# A minibinder against a bacterial DinB superfamily protein

Target sequence: MSLSHLDQLFQQILEGWDIPTPQGLLRIKQEDAAKQLTTHPYSALKNLAHAVFWQDLWLGQLAGQPRPPSQFVWQNDFRDPDPSEWPTLRRRFVEGLQEARRYCQADPPAFGCDSEEKAVDLLLRIAIHASYHMGQLNLLKRALRASHSGTSGDDEAE

Starting binder, 63 residues: MTEKDKLFLGIAIVFRAGELSADKYNPKEKKRQKKIAKKLFKQLDPLVAKVIKEILKEEGFFD

Backbone model:
């Protein structure tokens, strides 16, 4: 599989060709993002913090950083973020996908990791993991809107 | 199916898996969609399929 195919994959995700855009999916009010619904395993906030953690971990490996020890992963995965982090997490999620895409576009390739094969694996993980969590957030967003029947709030601008 | 189609199909499958993982109230639909995804999974690029399986396992989708 080529870097040009991966470039187009990130483009399709970022531009929302067959799935919603990350920006559109993340238009959730900060207060709603922190809500834990009984019908869902995680709040949008906790879900996105988890997604960004792995995105940053894999981008770090692309840049030549070693994978962190398992204890670090255990301590930082699925943390309980402060609700005030929501705007930063939204920005980081989109920026991380854009950064991953830039690795696909570099000519010549500029990976810090050991091989193009490793880089392709890391880039696939970023795209797939992000898409999985975008799916969870999409359904969460619908559930949050349904829970707000009769509440105020026009556009859910964040 | 082109290589690009096989790649994008993987993204659509995993996005749908994410939606299904969040829906505790519709286990019948989740089971039905898993069955459909299994058939579509056979059409994926082998590397894409491998990474999807690893991520779904790590995320607890099959639990």
């Amino acid at each position: 599989m080529s870097l040009s195919h991966l470039d187009q994959l990130f483009q399709q995700i970022l531009e929302g060709w067959d799935i919603p855009t990350p920006q559109g999916l993340l238009r959730i009010k900060q207060e709603d993002a922190a809500k834990q619904l009984t019908t869902h395993p995680y709040s949008a906030l906790k879900n996105l913090a988890h997604a960004v953690f792995w995105q940053d971990l894999w981008l770090g490996q692309l840049a030549g950083q070693p994978r962190p020890p398992s204890q670090f992963v255990w301590q930082n995965d699925f943390r309980d973020p402060d609700p005030s982090e929501w705007p930063t997490l939204r920005r980081r999620f989109v920026e991380g996908l854009q950064e991953a895409r830039r690795y696909c576009q570099a000519d010549p390739p500029a990976f810090g990791c050991d091989s193009e094969e490793k880089a392709v694996d890391l880039l696939l993980r970023i795209a797939i993991h992000a898409s999985y969590h975008m799916g969870q957030l999409n359904l969460l967003k619908r559930a949050l809107r349904a829970s707000h029947s009769g509440t105020s709030g026009d556009d859910e601008a964040e | 199916m082109t290589e690009k189609d096989k790649l994008f199909l993987g993204i659509a499958i995993v996005f749908r898996a994410g939606e299904l993982s969040a829906d505790k109230y519709n286990p019948k639909e989740k089971k039905r969609q898993k069955k459909i995804a299994k058939k579509l999974f056979k059409q994926l690029d082998p590397l894409v399929a491998k990474v999807i399986k690893e991520i779904l396992k790590e995320e607890g989708f099959f639990d």

The site is mostly helical. Binder helix 1 runs from target Leu9 past Ser131 and Tyr132 to Leu139, while binder helix 3 lies along target Leu124, Arg125 and Ile128 and reaches His50, His129 and His133. All structures and effects described here are model predictions, unverified by experiment.

Each candidate is made from, and compared with, the parent sequence, meaning the best design so far. Mutations always refer to the binder.

## The histidine cluster and the rim

The first candidate is Ser21Leu + Glu59Leu. Ser21 hydrogen-bonds to target Tyr132 and Gln136, and Glu59 to the three target histidines. Predicted affinity is much lower. Leu21 makes no stable contact, and Leu59 only rests on target Tyr132. Removing both polar anchors at once probably costs more than leucine packing returns.

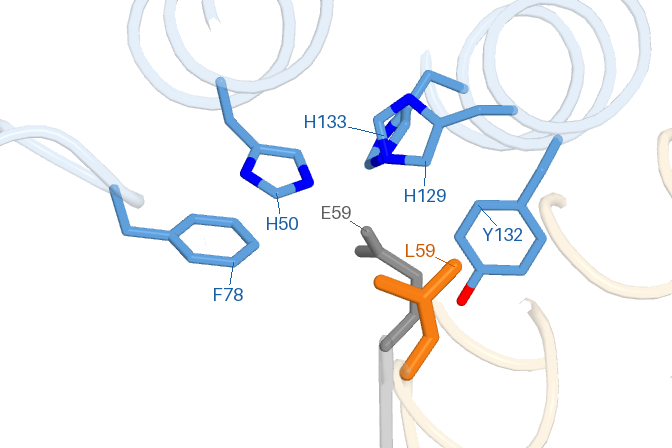
Glu59Leu near target His50, His129, Tyr132 and His133, with the old side chain gray, the new one orange and the target blue. Only one of the repeated predictions is pictured each time, with dashes for its possible hydrogen bonds; some don't hold up in repeat predictions, and the text doesn't count them.

Phe8Arg + Val51Ile alters Phe8, which touches target Leu9 and Gln12, and Val51, which touches target Leu124, Arg125 and Ile128. Predicted affinity is essentially unchanged. Arg8 leaves target Leu9 for Trp17 and a salt bridge with Asp18, and Ile51 adds target Asp121, without net benefit.

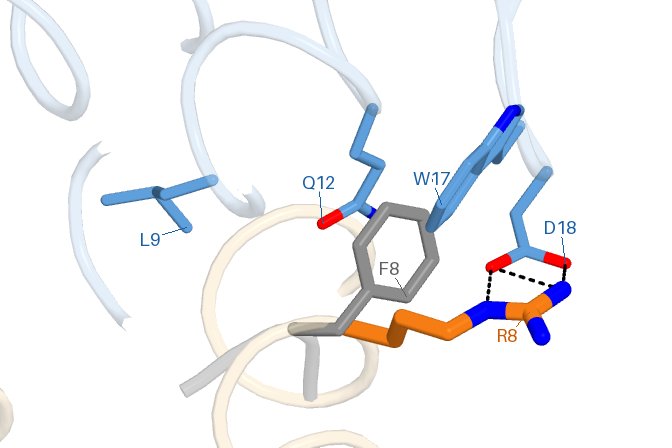
Phe8Arg beside target Leu9, Gln12, Trp17 and Asp18.

Lys24Glu + Lys57Glu reverses two charges. Lys24 leans on target Thr39, and Lys57 has no regular partner. Little effect on binding is expected. Neither glutamate engages the target, so charge here seems unimportant.

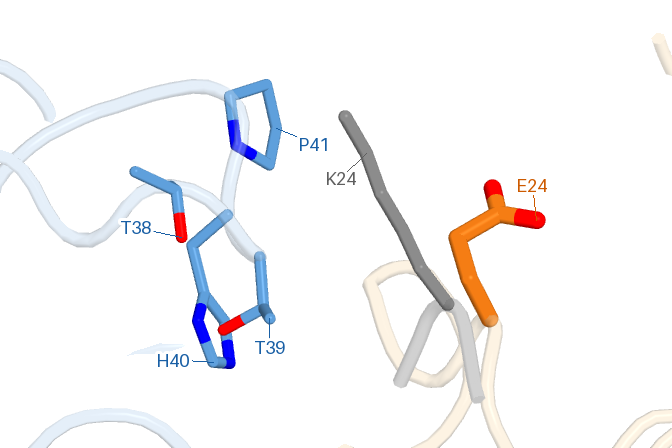
Lys24Glu near target Thr39, His40 and Pro41.

## The helix 1 face and its polar flanks

Ile11Phe + Val51Ile revisits Val51 and enlarges Ile11, which sits against target Leu9, Ile13, Ala127 and Ser131. Predicted affinity stays level. Phe11 keeps most of these neighbours and adds a backbone hydrogen bond with target Ser131, so the patch apparently accommodates a ring.

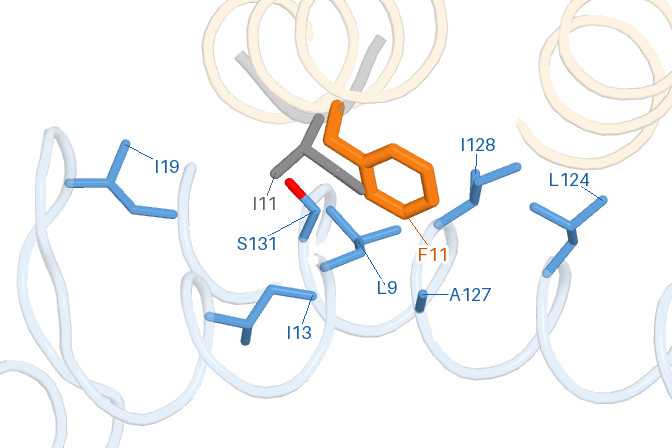
Ile11Phe among target Leu9, Ile13, Ala127 and Ser131.

Ile11Phe + Phe61Ile pairs that mutation with one at Phe61, which grazes target Tyr132. This is predicted to impair binding, so the starting design remains the parent. Phe11 sits much as before, and Ile61 also grazes the tyrosine. Since Phe11 was just tolerated, suspicion falls on position 61, although its contacts offer no explanation.

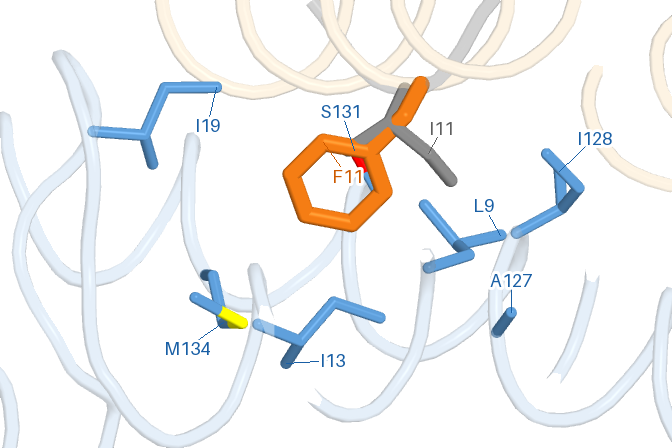
Ile11Phe with target Leu9, Ile13, Ile19 and Ser131.

Phe8Arg + Asp45Asn again replaces the ring on target Leu9 and Gln12, and neutralizes Asp45, at the fringe of target Met1. The pair is expected to enhance affinity and becomes the parent sequence. Arg8 lies against target Gln12 and Trp17 and pairs with Asp18, while Asn45 remains marginal. The arginine suits this acidic spot but brought no gain alongside Val51Ile, so the benefit may depend on the combination.

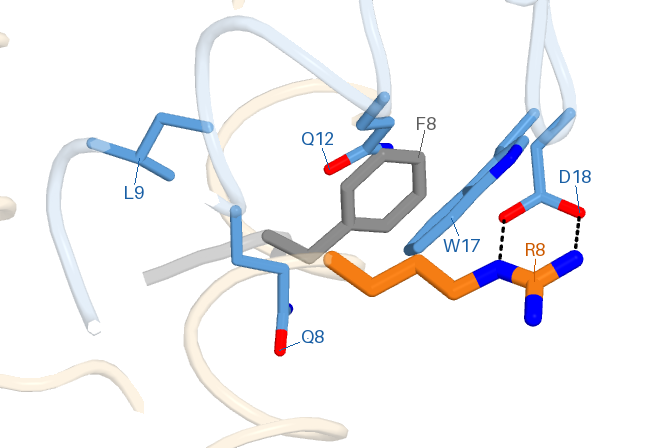
Phe8Arg with target Gln12, Trp17 and Asp18.

In Asp5Glu + Glu58Asn, Asp5 has no lasting target contact, while Glu58 forms a salt bridge with target Arg125. Predicted affinity hardly moves. Neither new residue holds the target, and the bridge seems dispensable, perhaps because binder Glu54 also pairs with that arginine.

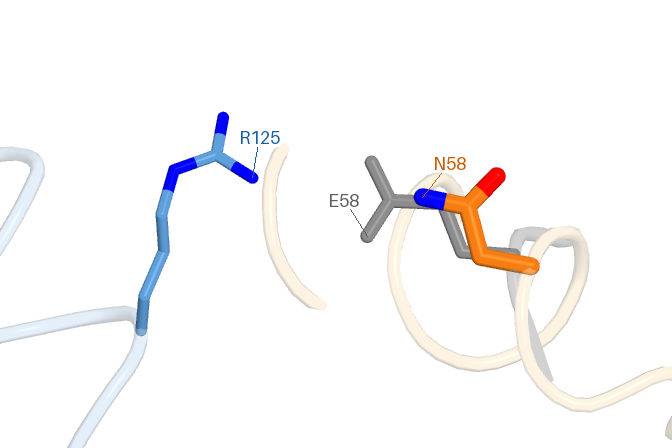
Glu58Asn near target Arg125.

Glu19Leu + Glu54Met removes two acids. Glu19 bonds to target Asn138 and Arg142, and Glu54 to target Arg125. No real change in binding is predicted. Leu19 settles on target Gly135, Asn138 and Leu139, and Met54 on target Arg125. Packing may compensate for the lost salt bridges, which are often weak near solvent.

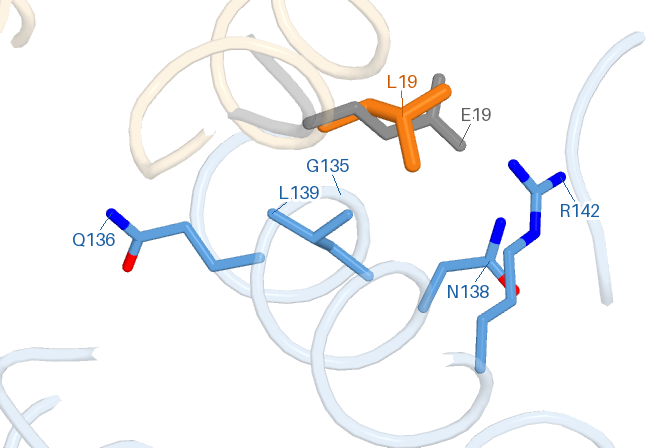
Glu19Leu beside target Gly135, Asn138, Leu139 and Arg142.

## The hydrophobic centre and its neighbours

Gly18Leu + Val48Met enlarges two residues that only brush the target, Gly18 near its Tyr132 and Gln136, and Val48 near its Leu124 and Ile128. Predicted affinity is about the same. Leu18 now meets target Tyr132 and Gln136, and Met48 target Leu9 and Ile128. Binder Glu19 loses its bond to target Asn138, possibly offsetting these gains.

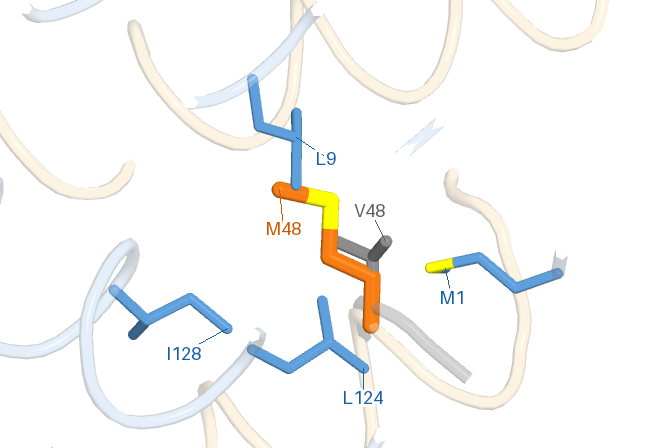
Val48Met among target Met1, Leu9, Leu124 and Ile128.

Leu7Ile + Val14Leu reshapes Leu7, which contacts target Met1, His5 and Leu9, and Val14, which contacts target Ile128 and Tyr132. A large reduction in affinity is expected. Ile7 loses target Met1, and Leu14 loses target Tyr132. Both remain hydrophobic, so shape probably matters at one or both positions.

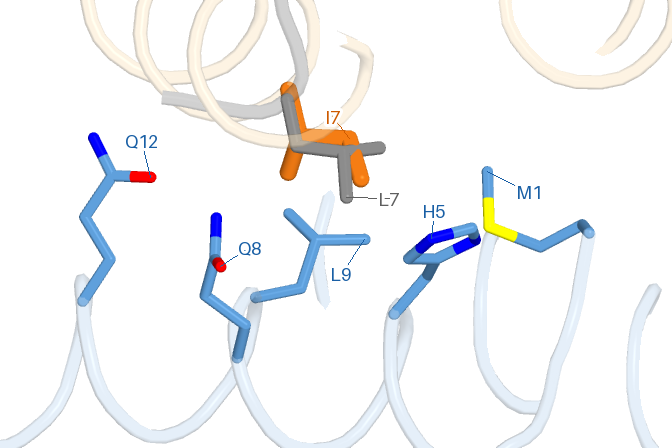
Leu7Ile near target Met1, His5 and Leu9.

Arg8Pro + Phe61Val replaces the arginine spanning target Gln12, Trp17 and Asp18, and the ring skimming target Tyr132. Predicted affinity is far lower. Pro8 retains only a backbone hydrogen bond with target Gln12, while Val61 rests on target Tyr132. Proline may distort helix 1, but losing Phe61 is again a suspect.

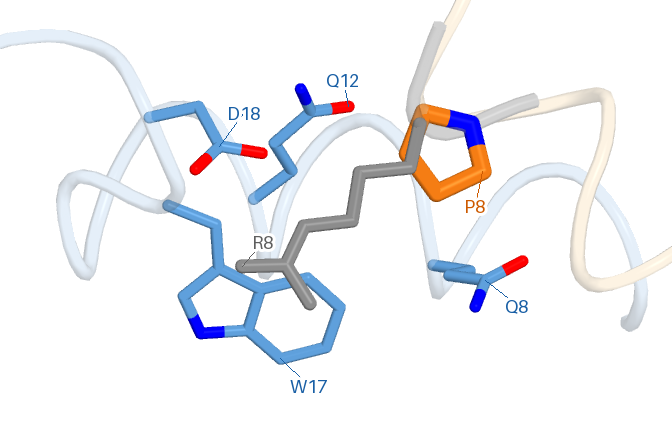
Arg8Pro beside target Gln12, Trp17 and Asp18.

Glu19Asp + Val51Ala shortens the acid bound to target Asn138 and Arg142, and the valine on target Leu124, Arg125 and Ile128. Binding is predicted to hold steady. Asp19 keeps both polar links and adds hydrogen bonds to the target backbone, while Ala51 nearly loses contact. Either both positions are forgiving or the effects cancel.

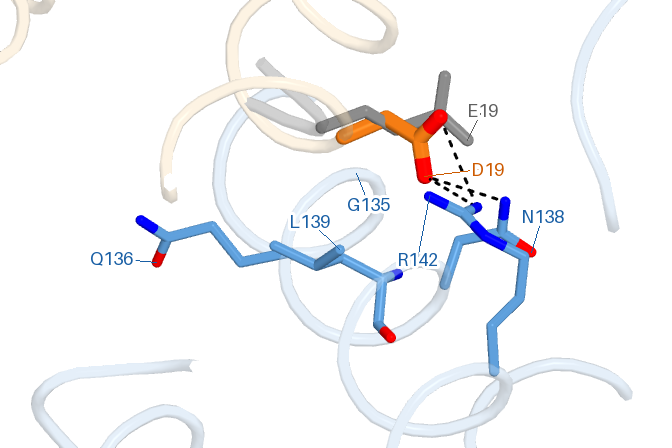
Glu19Asp with target Gly135, Asn138, Leu139 and Arg142.

## Around target Tyr132, Leu139 and Gln8

Leu56Glu + Glu59Asp changes Leu56, which lies on target Tyr132, and shortens the glutamate at the target histidines. The candidate is predicted to impair binding severely. Glu56 finds no partner, and Asp59 leaves the histidines for target Trp54. Putting a charge in place of a hydrophobic contact may help dislodge this end of helix 3.

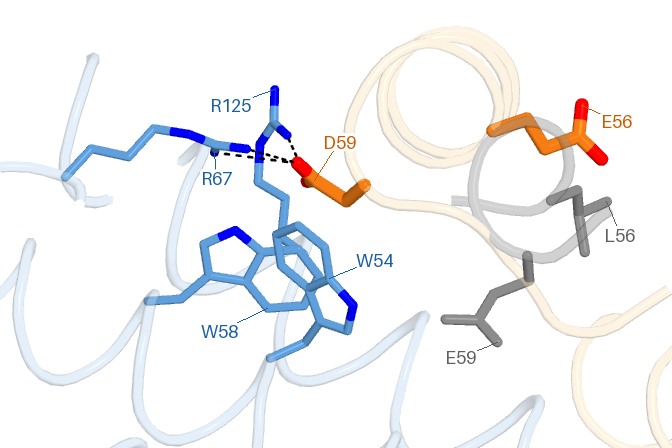
Leu56Glu + Glu59Asp near target Trp54, Trp58, Arg67 and Arg125, with the old binder laid onto the new pose.

Ala22Leu + Glu59Ala enlarges the alanine on target Leu139 and removes the histidine-binding carboxylate. Predicted affinity is comparable to the parent's. Leu22 spreads over target Pro41, Gln136, Leu139 and Leu140, while Ala59 touches only target Tyr132. The histidine bonds therefore look dispensable here, perhaps because the new packing makes up for them.

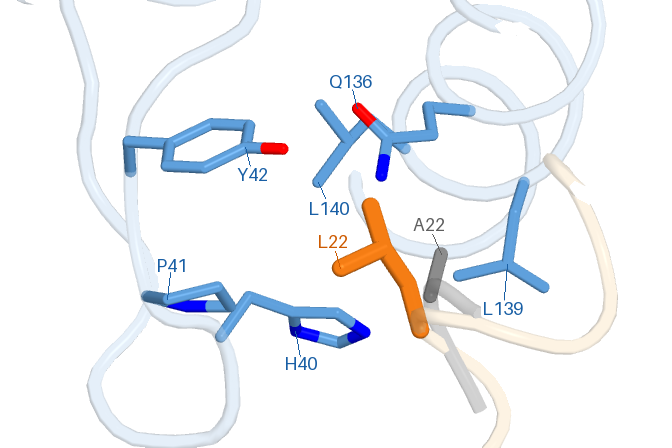
Ala22Leu among target Pro41, Gln136, Leu139 and Leu140.

Lys4Glu + Lys24Asn alters Lys4, which contacts target Gln8, and Lys24, now just within reach of target Pro41. The pair is expected to leave affinity as it is. Glu4 preserves the packing and backbone hydrogen bond with target Gln8, which apparently need no particular charge, and Asn24 has no stable contact.

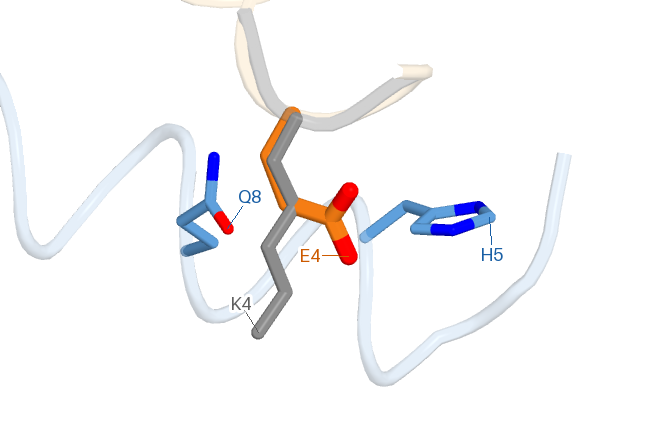
Lys4Glu beside target His5 and Gln8.

## Along helix 1 and the loop after it

Phe15Ala + Glu59Asp shortens the acid at the histidines and removes a ring nestled among target Ile19, Pro20, Met134, Gly135 and Asn138. Predicted affinity is lower. Ala15 reaches only target Ile19, and Asp59 bonds to target Tyr132 and Gln136 instead. The vacated hydrophobic patch is a plausible cause, though the aspartate may contribute.

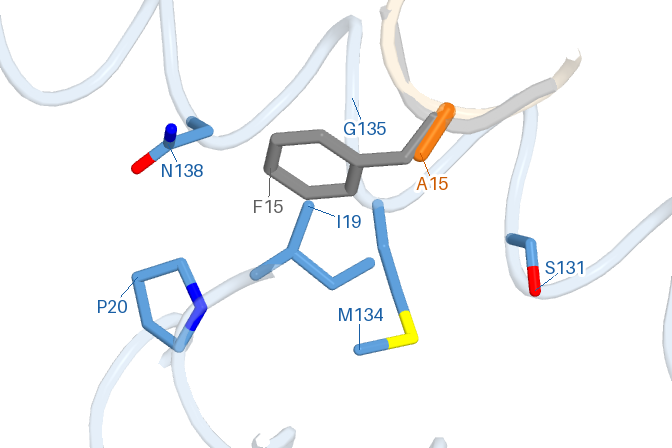
Phe15Ala with target Ile19, Pro20, Met134, Gly135 and Asn138.

Lys6Leu + Lys24Pro replaces Lys6, which has no steady partner, and Lys24, at the edge of target Pro41. Predicted affinity is higher, and both mutations enter the parent sequence. Leu6 stays off the target, while Pro24 rests against target His40. Glutamate and asparagine at 24 brought no gain, so proline may help by stiffening the loop, though Leu6 could contribute indirectly.

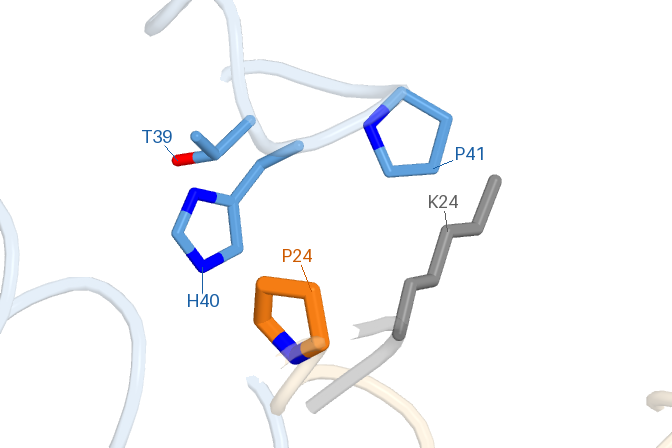
Lys24Pro near target Thr39, His40 and Pro41.

Lys4Glu + Arg8Tyr swaps the lysine now touching target Ser4, His5 and Gln8, and the arginine paired with target Asp18. No appreciable shift in affinity is predicted. Glu4 keeps only target His5. Tyr8 covers target Leu9, Gln12 and Trp17 and hydrogen-bonds to the backbone of Asp18, plausibly standing in for the salt bridge.

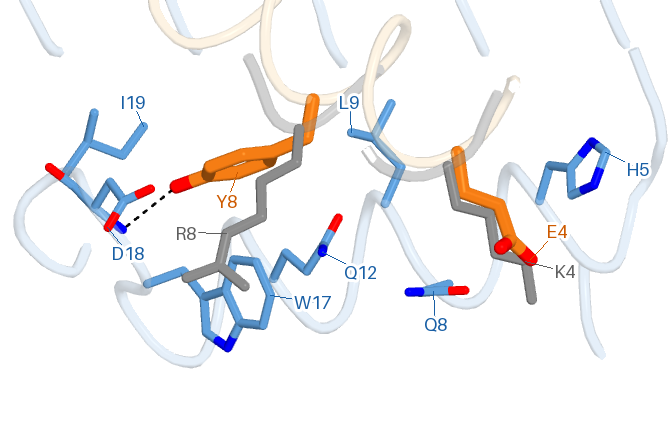
Lys4Glu + Arg8Tyr near target His5, Leu9, Gln12, Trp17 and Asp18.

Arg8Met + Ile52Leu changes the same arginine and the isoleucine on target Ile128. Predicted affinity again matches the parent's. Leu52 keeps that contact, and Met8 holds only target Gln12, suggesting that the salt bridge is optional.

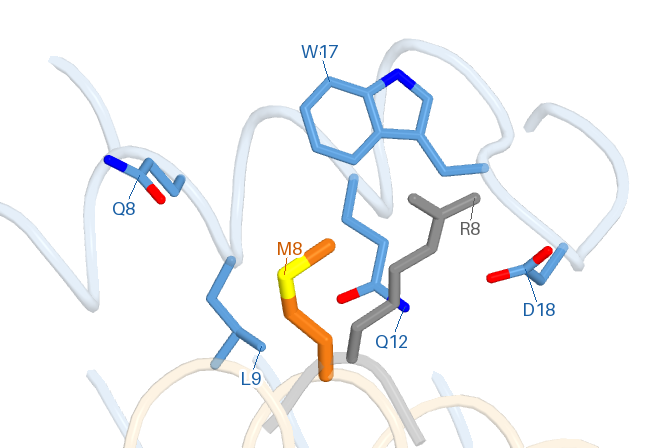
Arg8Met beside target Gln12, Trp17 and Asp18.

## The whole interface

The best design carries Lys6Leu + Phe8Arg + Lys24Pro + Asp45Asn. Its predicted affinity is much higher than the starting binder's, and its interface is modelled with confidence.

Final sequence: MTEKDLLRLGIAIVFRAGELSADPYNPKEKKRQKKIAKKLFKQLNPLVAKVIKEILKEEGFFD

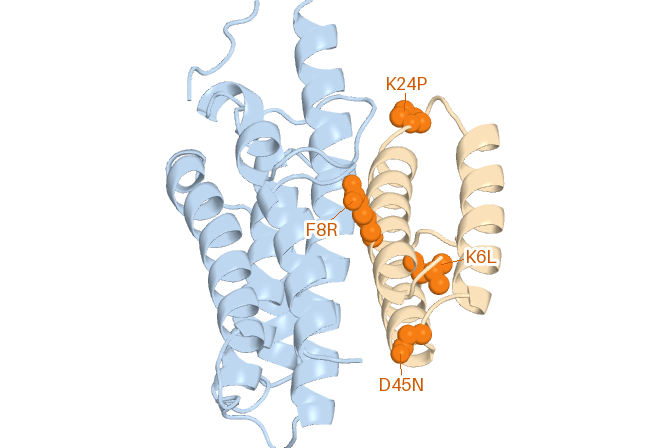
The final complex, with the target pale blue, the binder pale orange and side chains that differ from the start as orange spheres.

Because mutations came in pairs, single-position lessons are inferences. The predictions favor a well-fitted hydrophobic face on the binder: Leu7 and Ile11 over target Leu9, Val14 and Leu56 against target Tyr132, and a large ring at 15 by target Ile19 and Met134. They also favor keeping Phe61, and the hydrogen bonds of Ser21 and Glu59, although alanine at 59 is tolerated alongside Leu22.

At the rim, the favored combination includes Arg8, Asn45, Leu6 and Pro24. Position 8 also accepts tyrosine or methionine, and the charges at 4, 19, 54 and 58 appear negotiable. The predictions argue against proline within helix 1, reshaping Leu7 and Val14 together, stripping both polar anchors, and shortening Glu59 while giving up the hydrophobic contact at 15 or 56.